# Reading an interface, one change at a time

The target is a histidine phosphatase family protein from Betaproteobacteria.

Target sequence: MAKQKRILLVRHGETDWNRTERIQGMEDIPLNALGLAQAEAVAIEIAKWVRGDAALVCSDLVRTRETAKPIIETTGLAVRYDARLRERHFGVLQGKTYTEWREMDAEGARRHAEGDQDYGPEGGETAREFYLRCVNAITDLAIACDEPTLLIVTHGGVVSSMYRHSQGIGAMGARTWSVPNCSISEWRFDGANFYCDRIGDDTFLQEALDEVDAK

Starting binder, a minibinder of 69 residues: MTEREYLEQQYRESLEIAAEYLRKHQERRRRGRSKDNRKAARYYFKMHRQRSALARYFARKLARLAAAE

Modelled complex:
């Protein structure tokens, strides 16, 4: 079998805007208290998975940086920041709740929910633009990575884009999977294709959250 | 705000949110056993448990602060 790289994507911990269902996009919202605890919990889990050499790349938004911090402390990995790993830009919708969006622009909200790849809010990215940005960025990083494992701390939309890519779904169509906060998603990369081994795995979180204060 | 006051506030908030998720879980269970209701009920119970763990975390921090005083 040709040498394969392990690609791990971690979605950032919870923010208050996640809890209140407010659209974040590229707004720089920090983790809330649960999010900080989730970040410590995922660091405990990642330390079991990452042995020896790995590369760590992180979106440059504060919520992903805060999620990466306990991972860095636990693993000792050097971190690189890459703005291409940011969440989808939602333009004028950033700061609105999903309920406000549906009330303001029911048609736009419908197009988004159905996965219309040509839809994007004013000042934001279309689903197609966002999908291509994510796939191109992670493929570039995976090809350039000299370590057997590439660990990425990023956002739910980025994880979903990689899942879409690996499943042949593309940018179009409604989402039918979940990417919970601080979940881990995993692919094998053979230099050309991504093979998904898990999506949105947060089964470790309950036990790990109870272990956080042991330090 | 003192460290004690902060921790107490976080503890209370965690319990309140945990209770809210438990109520939402119970409401979805009462709606029926459709796929959507089961999925939502599982999600709310998961969030209830995570918030309960967070409350336990702050309770332990408060106990340590009290012991150090």

Every structure and every binding outcome in what follows is computed; nothing has been measured.

## The middle of helix 2, and a look at helix 1

Trial 1 is leucine 54 to phenylalanine, on the binder's helix 2. Applied to the incumbent, here the starting design, this change is predicted to disfavor binding strongly. The leucine packs on the target's Ala33 and Leu34. The phenylalanine still reaches Leu34 and adds Ala37, Gln38, Leu205 and Leu209, but neighboring Arg49 and Gln50 each lose a hydrogen bond, to Gln206 and Gln38. Perhaps the larger ring disturbs its surroundings. The leucine stays.

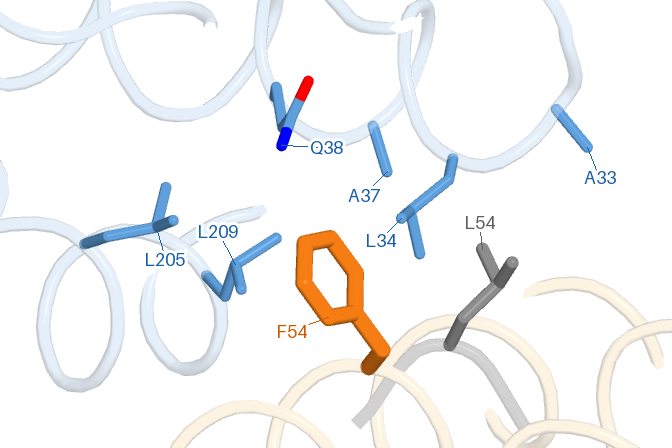
Leucine 54 to phenylalanine in close-up, old side chain gray, new one orange, and target residues, including Ala33, Leu34 and Leu209, blue. Dashes in these pictures mark polar contacts in a single prediction; a bond that most other predictions lack is treated as absent in the text.

Trial 2 moves to helix 1: glutamate 13 to aspartate. Our model suggests that this change does not noticeably affect recognition of the target. Neither side chain makes a steady contact with the target, and both carry the same negative charge, so a flat result is unsurprising. The incumbent keeps its glutamate.

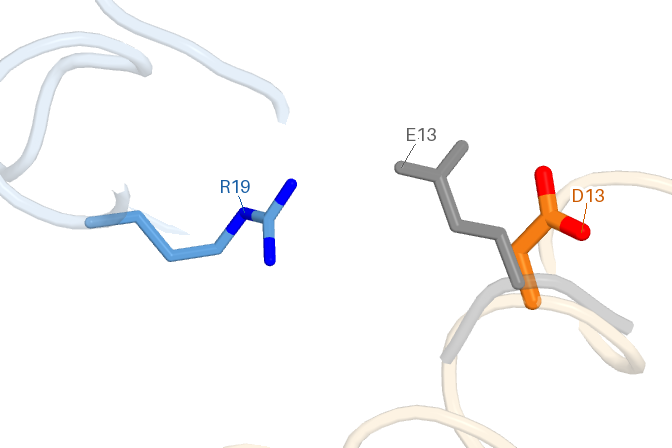
Glutamate 13 to aspartate in close-up, with the target's Arg19.

Trial 3 makes three changes on helix 2: arginine 51 to threonine, arginine 56 to methionine and arginine 60 to histidine. The resulting binder is predicted to bind far more weakly than the incumbent. In the incumbent, Arg51 forms a salt bridge with the target's Glu14 and packs on Leu34, though it also sits near the like-charged Arg19. Arg56 pairs with Asp210, while Arg60 makes only slight contact with the target. The model cannot place the variant reliably, so its new contacts can't be read. Losing positive charge opposite acidic residues may contribute, but the trial can't say which change matters most. All three arginines stay.

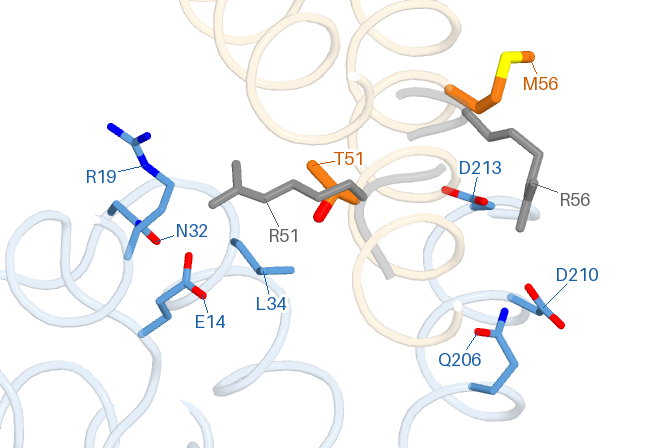
Arginine 51 to threonine and arginine 56 to methionine in close-up, with target residues including Glu14, Arg19, Leu34 and Asp210.

Trial 4 returns to the middle of helix 2: leucine 54 to methionine. Applied to the incumbent, it is predicted to disfavor binding by a large margin. Leucine's packing on Ala33 and Leu34 has no dependable counterpart, because the model settles on no trustworthy placement for the variant. Methionine is also greasy, so loss of hydrophobic character alone is an unlikely explanation; its longer, more flexible chain may suit the spot less well. Leucine 54 remains.

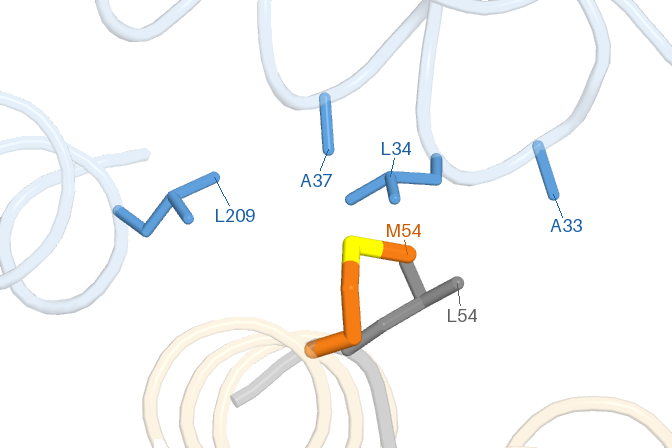
Leucine 54 to methionine in close-up, with the target's Ala33, Leu34, Ala37 and Leu209.

## From Asp202 to the Val212 loop

Trial 5 is lysine 46 to asparagine, also on helix 2. Our model suggests that this change severely hinders recognition of the target. The lysine forms a salt bridge with Asp202, in a target loop. Asparagine keeps a hydrogen bond to that aspartate but brings no charge, which probably makes it a poorer partner. Elsewhere, Lys61 gains a salt bridge with Asp213, while Arg49 loses its backbone hydrogen bond to Gln206. The lysine stays.

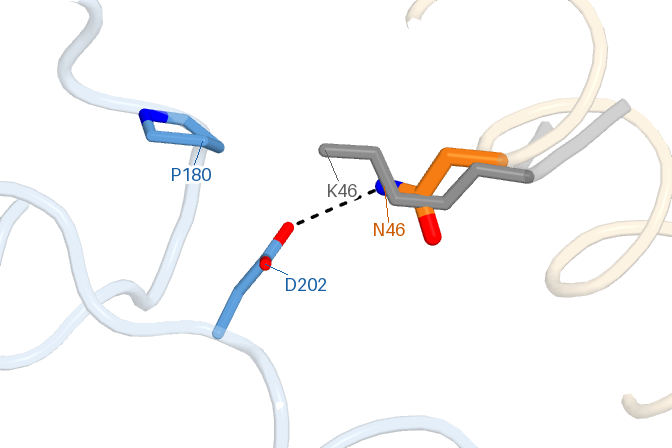
Lysine 46 to asparagine in close-up, with the target's Pro180 and Asp202.

Trial 6 goes back to helix 1: leucine 7 to phenylalanine. The new binder is predicted to bind more strongly than the incumbent. Neither side chain steadily touches the target. What does change is on helix 2, where Lys61 now packs on Asp213 and forms a salt bridge with it. The contacts don't show how position 7 would bring that about, so the cause stays open. Phenylalanine 7 is carried forward.

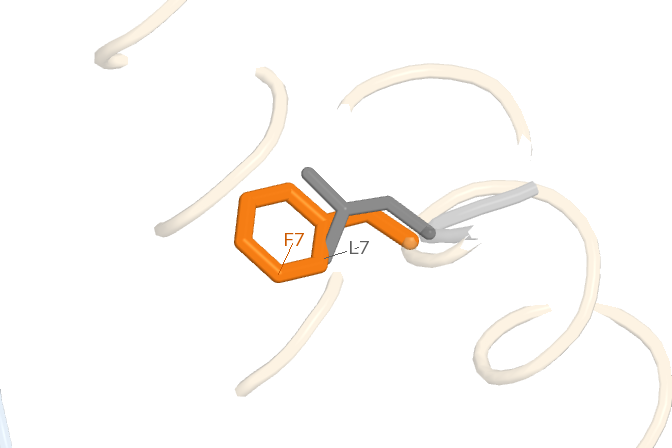
Leucine 7 to phenylalanine in close-up, with no target residue near enough to be drawn.

Trial 7 is arginine 60 to glutamate, on helix 2. Applied to the incumbent, this change is predicted to disfavor binding heavily. In the new incumbent, the arginine side chain hydrogen-bonds to the backbone of Val212 and packs on Ala214. Glutamate keeps only the packing, and Lys61 and Arg64 lose their contacts with Asp213. With Asp210 and Asp213 close by, a negative charge is plausibly unwelcome here. The arginine stays.

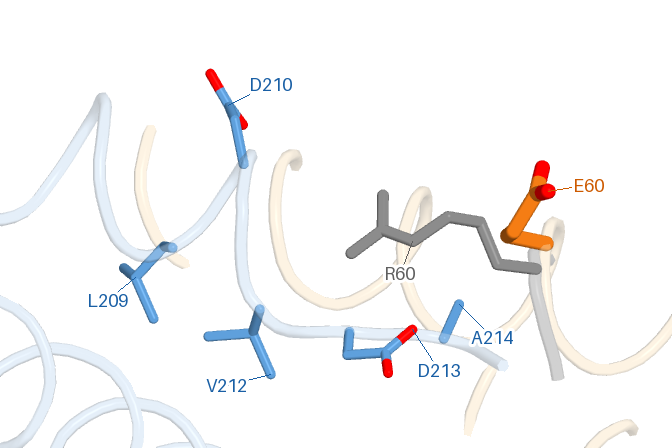
Arginine 60 to glutamate in close-up, with target residues including Asp210, Val212, Asp213 and Ala214.

## The Ala33 patch and the Gln206 edge

Trial 8 is leucine 54 to isoleucine. Our model suggests that this change greatly hinders recognition of the target. The two side chains have the same atoms and similar greasiness, differing in where they branch. Yet the variant gets no reliable placement, so nothing can be said to replace leucine's packing on Ala33 and Leu34. Side-chain shape, rather than greasiness, may be what counts. Leucine 54 stays once more.

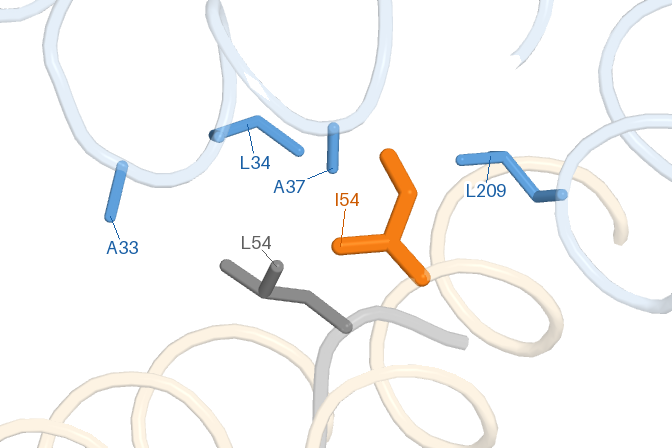
Leucine 54 to isoleucine in close-up, with the target's Ala33, Leu34, Ala37 and Leu209.

Trial 9 is phenylalanine 58 to valine, a little further along helix 2. The resulting binder is predicted to bind far more weakly than the incumbent. The phenylalanine packs on Ala33; the valine has no steady contact with the target, probably because it is too small to reach. Arg49's backbone hydrogen bond to Gln206 and Lys61's contacts with Asp213 disappear too. The phenylalanine stays.

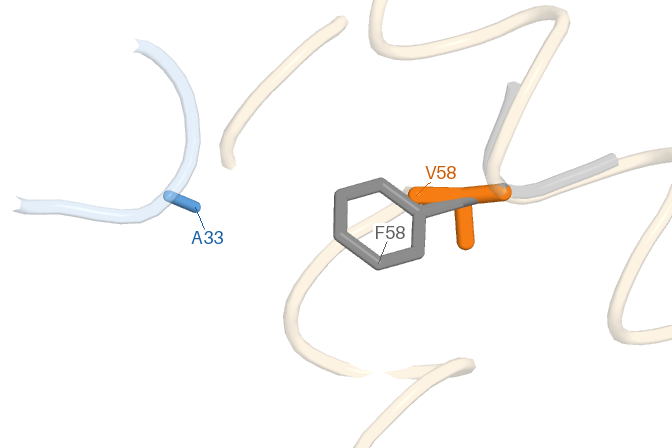
Phenylalanine 58 to valine in close-up, with the target's Ala33.

Trial 10 is arginine 49 to lysine, on helix 2. Applied to the incumbent, this change is predicted to be roughly neutral for binding. The arginine packs on Gln206 and also hydrogen-bonds to it through its own backbone. Lysine loses the packing but keeps the backbone bond, and a backbone bond depends little on which side chain is present, which may be why so little changes. Lys61 also stops packing on Asp213. The incumbent keeps arginine 49.

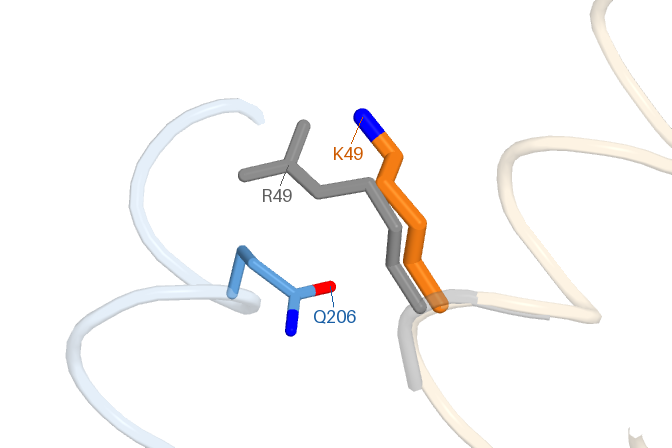
Arginine 49 to lysine in close-up, with the target's Gln206.

## Facing Glu14 and Arg19

Trial 11 is arginine 51 to tyrosine. Our model suggests that this change enhances recognition of the target. The arginine's salt bridge with Glu14 gives way to a hydrogen bond, and the tyrosine packs on Glu14, Arg19 and Leu34. A likely reason is that tyrosine offers both a polar group and a broad aromatic face, without placing a positive charge beside Arg19. Tyrosine 51 joins phenylalanine 7 in the incumbent.

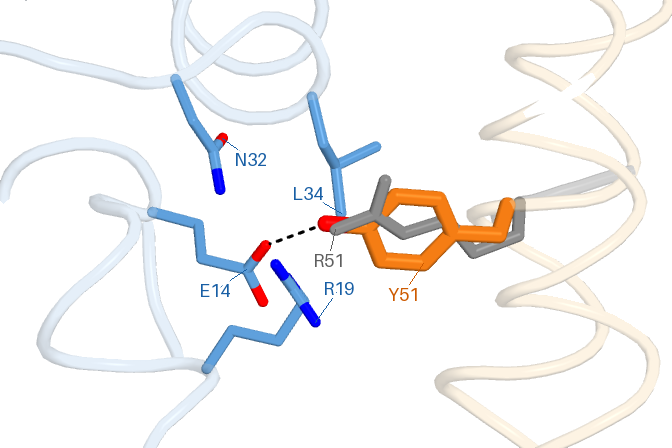
Arginine 51 to tyrosine in close-up, with the target's Glu14, Arg19, Asn32 and Leu34.

Trial 12 combines three changes on helix 2: alanine 53 to glycine, leucine 54 to phenylalanine and tyrosine 57 to valine. This binder is predicted to bind far more weakly than the incumbent. Before the change, Ala53 packs on Leu209, Leu54 on Ala33 and Leu34, and Tyr57 on Val212 and Asp213. The variant has no dependable pose to compare. Phenylalanine 54 also does badly alone in trial 1, so it may contribute here, but the shares of the other two remain unknown. None is kept.

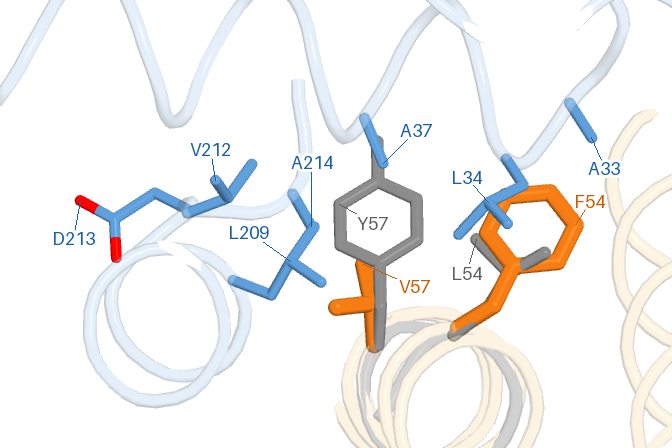
Leucine 54 to phenylalanine and tyrosine 57 to valine, laid onto the earlier design's pose, with target residues including Ala33, Leu34, Val212 and Asp213.

Trial 13 brings together tyrosine 51 to leucine, leucine 54 to methionine and arginine 60 to leucine. Applied to the incumbent, the set is predicted to disfavor binding strongly. At stake are Tyr51's contacts with Glu14, Arg19 and Leu34, Leu54's packing, and Arg60's hydrogen bond to the backbone of Val212. Again the variant's placement is too uncertain to read. Two of the changes remove polar groups that bond to the target, a plausible cost, though the trial can't divide the blame. The incumbent is unchanged.

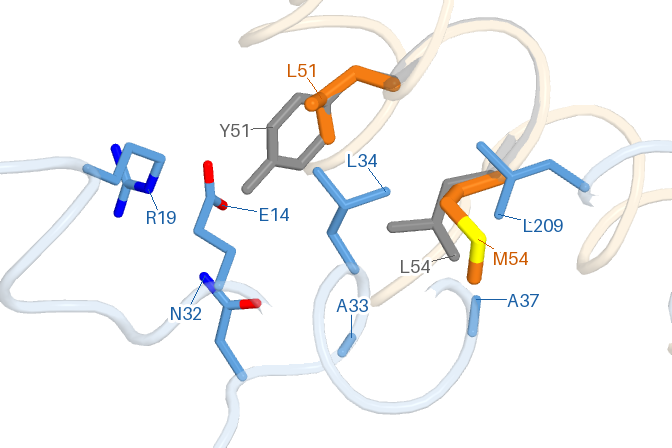
Tyrosine 51 to leucine and leucine 54 to methionine, laid onto the earlier design's pose, with target residues including Glu14, Arg19, Ala33 and Leu34.

## Along helix 2 toward Ala214

Trial 14 combines lysine 39 to methionine, arginine 49 to lysine and tyrosine 57 to histidine. Our model suggests that together they hinder recognition of the target. Position 39 has no steady target contact either way, and lysine 49 keeps its backbone bond to Gln206. Histidine 57 packs on Asp213 and hydrogen-bonds to it, but gives up Val212, perhaps because it is smaller and more polar than tyrosine. Ala53 and Arg60 also lose contacts, with Leu209 and Val212. No single change can be blamed, and none is carried forward.

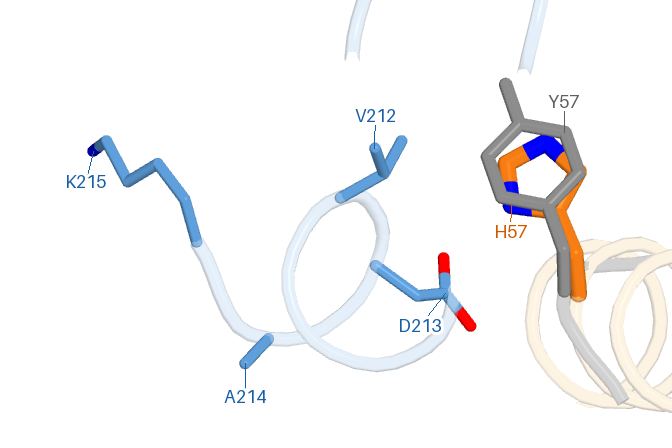
Tyrosine 57 to histidine in close-up, with the target's Val212, Asp213, Ala214 and Lys215.

Trial 15 is tyrosine 51 to phenylalanine, which removes a single hydroxyl group. The resulting binder is predicted to bind far more weakly than the incumbent. The ring still packs on Arg19 and Leu34, but the hydrogen bond to Glu14 and the packing there are gone, and Tyr57 no longer packs on Asp213. The lost polar partner for Glu14 is the likely cost. Tyrosine 51 stays.

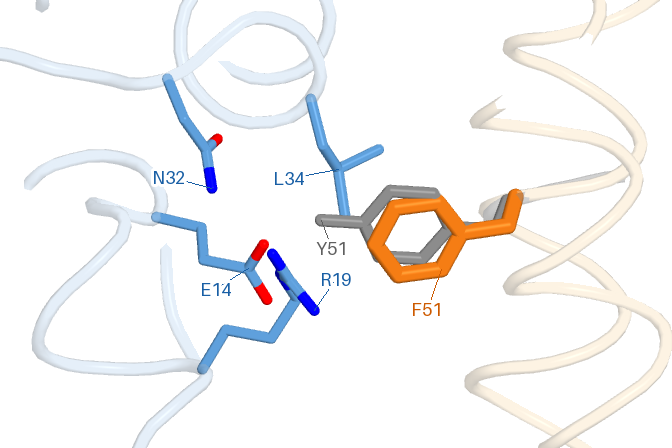
Tyrosine 51 to phenylalanine in close-up, with the target's Glu14, Arg19, Asn32 and Leu34.

Trial 16 combines lysine 24 to arginine on helix 1 with tyrosine 57 to leucine and arginine 64 to isoleucine on helix 2. Applied to the incumbent, the set is predicted to favor binding. Position 24 has no steady target contact before or after. Leucine 57 packs on Val212 and Ala214, where the tyrosine packs on Val212 and Asp213. Isoleucine 64 packs on Ala214, replacing a side-chain hydrogen bond to that residue's backbone. Lys61 gains a hydrogen bond to the same backbone. Greasy side chains plausibly suit Val212 and Ala214, but the three changes are never separated. All three are carried forward.

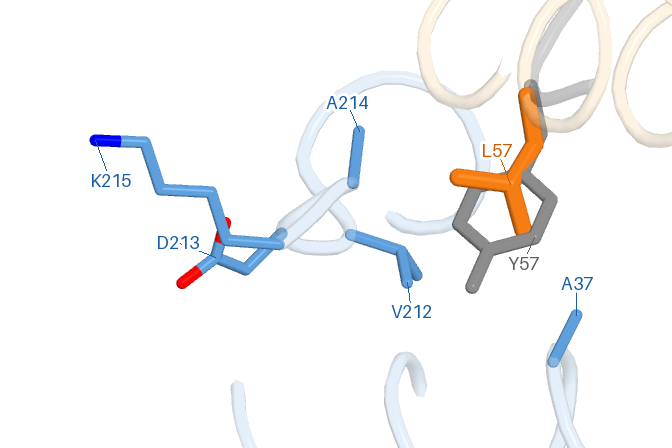
Tyrosine 57 to leucine in close-up, with target residues including Val212, Asp213 and Ala214.

The overall best is therefore the binder from trial 16, predicted to bind far more strongly than the starting design. It carries phenylalanine 7, arginine 24, tyrosine 51, leucine 57 and isoleucine 64.

Final binder sequence: MTEREYFEQQYRESLEIAAEYLRRHQERRRRGRSKDNRKAARYYFKMHRQYSALARLFARKLAILAAAE

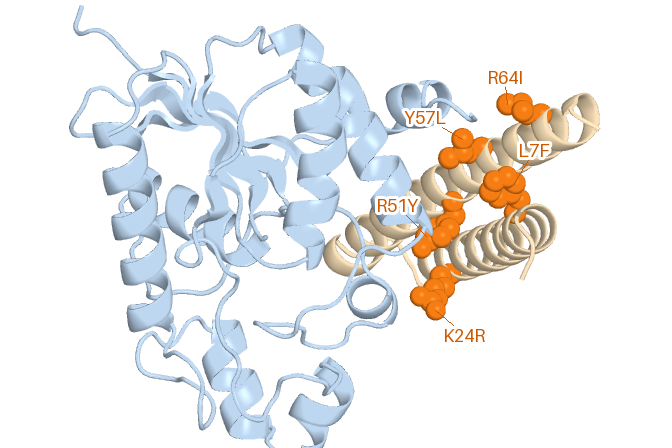
The whole final complex, target pale blue and binder pale orange, with side chains that differ from the start shown as orange spheres.

## What this target wants from a binder

The predictions favor a binder whose helix 2 carries most of the interface. At its center they favor leucine 54 against Ala33 and Leu34: phenylalanine, methionine and isoleucine each fare much worse alone. Nearby, phenylalanine 58 is favored over the smaller valine.

Facing Glu14 and Arg19, position 51 favors an aromatic ring with a polar tip. Tyrosine does better than arginine, and much better than phenylalanine. Toward Asp202, position 46 favors a positive charge; a neutral hydrogen-bonding side chain is not enough. Position 60, near Asp210 and Asp213, should not be made negative. Arginine 56 pairs with Asp210 and looks worth keeping, though it is only tested alongside other changes.

Position 49 tolerates arginine or lysine, since its backbone keeps the contact with Gln206. Around Val212 and Ala214, leucine 57 and isoleucine 64 look promising, but their gain comes as a package with arginine 24. Phenylalanine 7 helps for reasons the contacts don't reveal.

What to avoid, then, is reshaping leucine 54, shrinking phenylalanine 58, stripping the hydroxyl from tyrosine 51, or setting negative charge beside the target's aspartates. More contacts alone are no guarantee: phenylalanine 54 touches more of the target than leucine does, and is still predicted to bind far more weakly.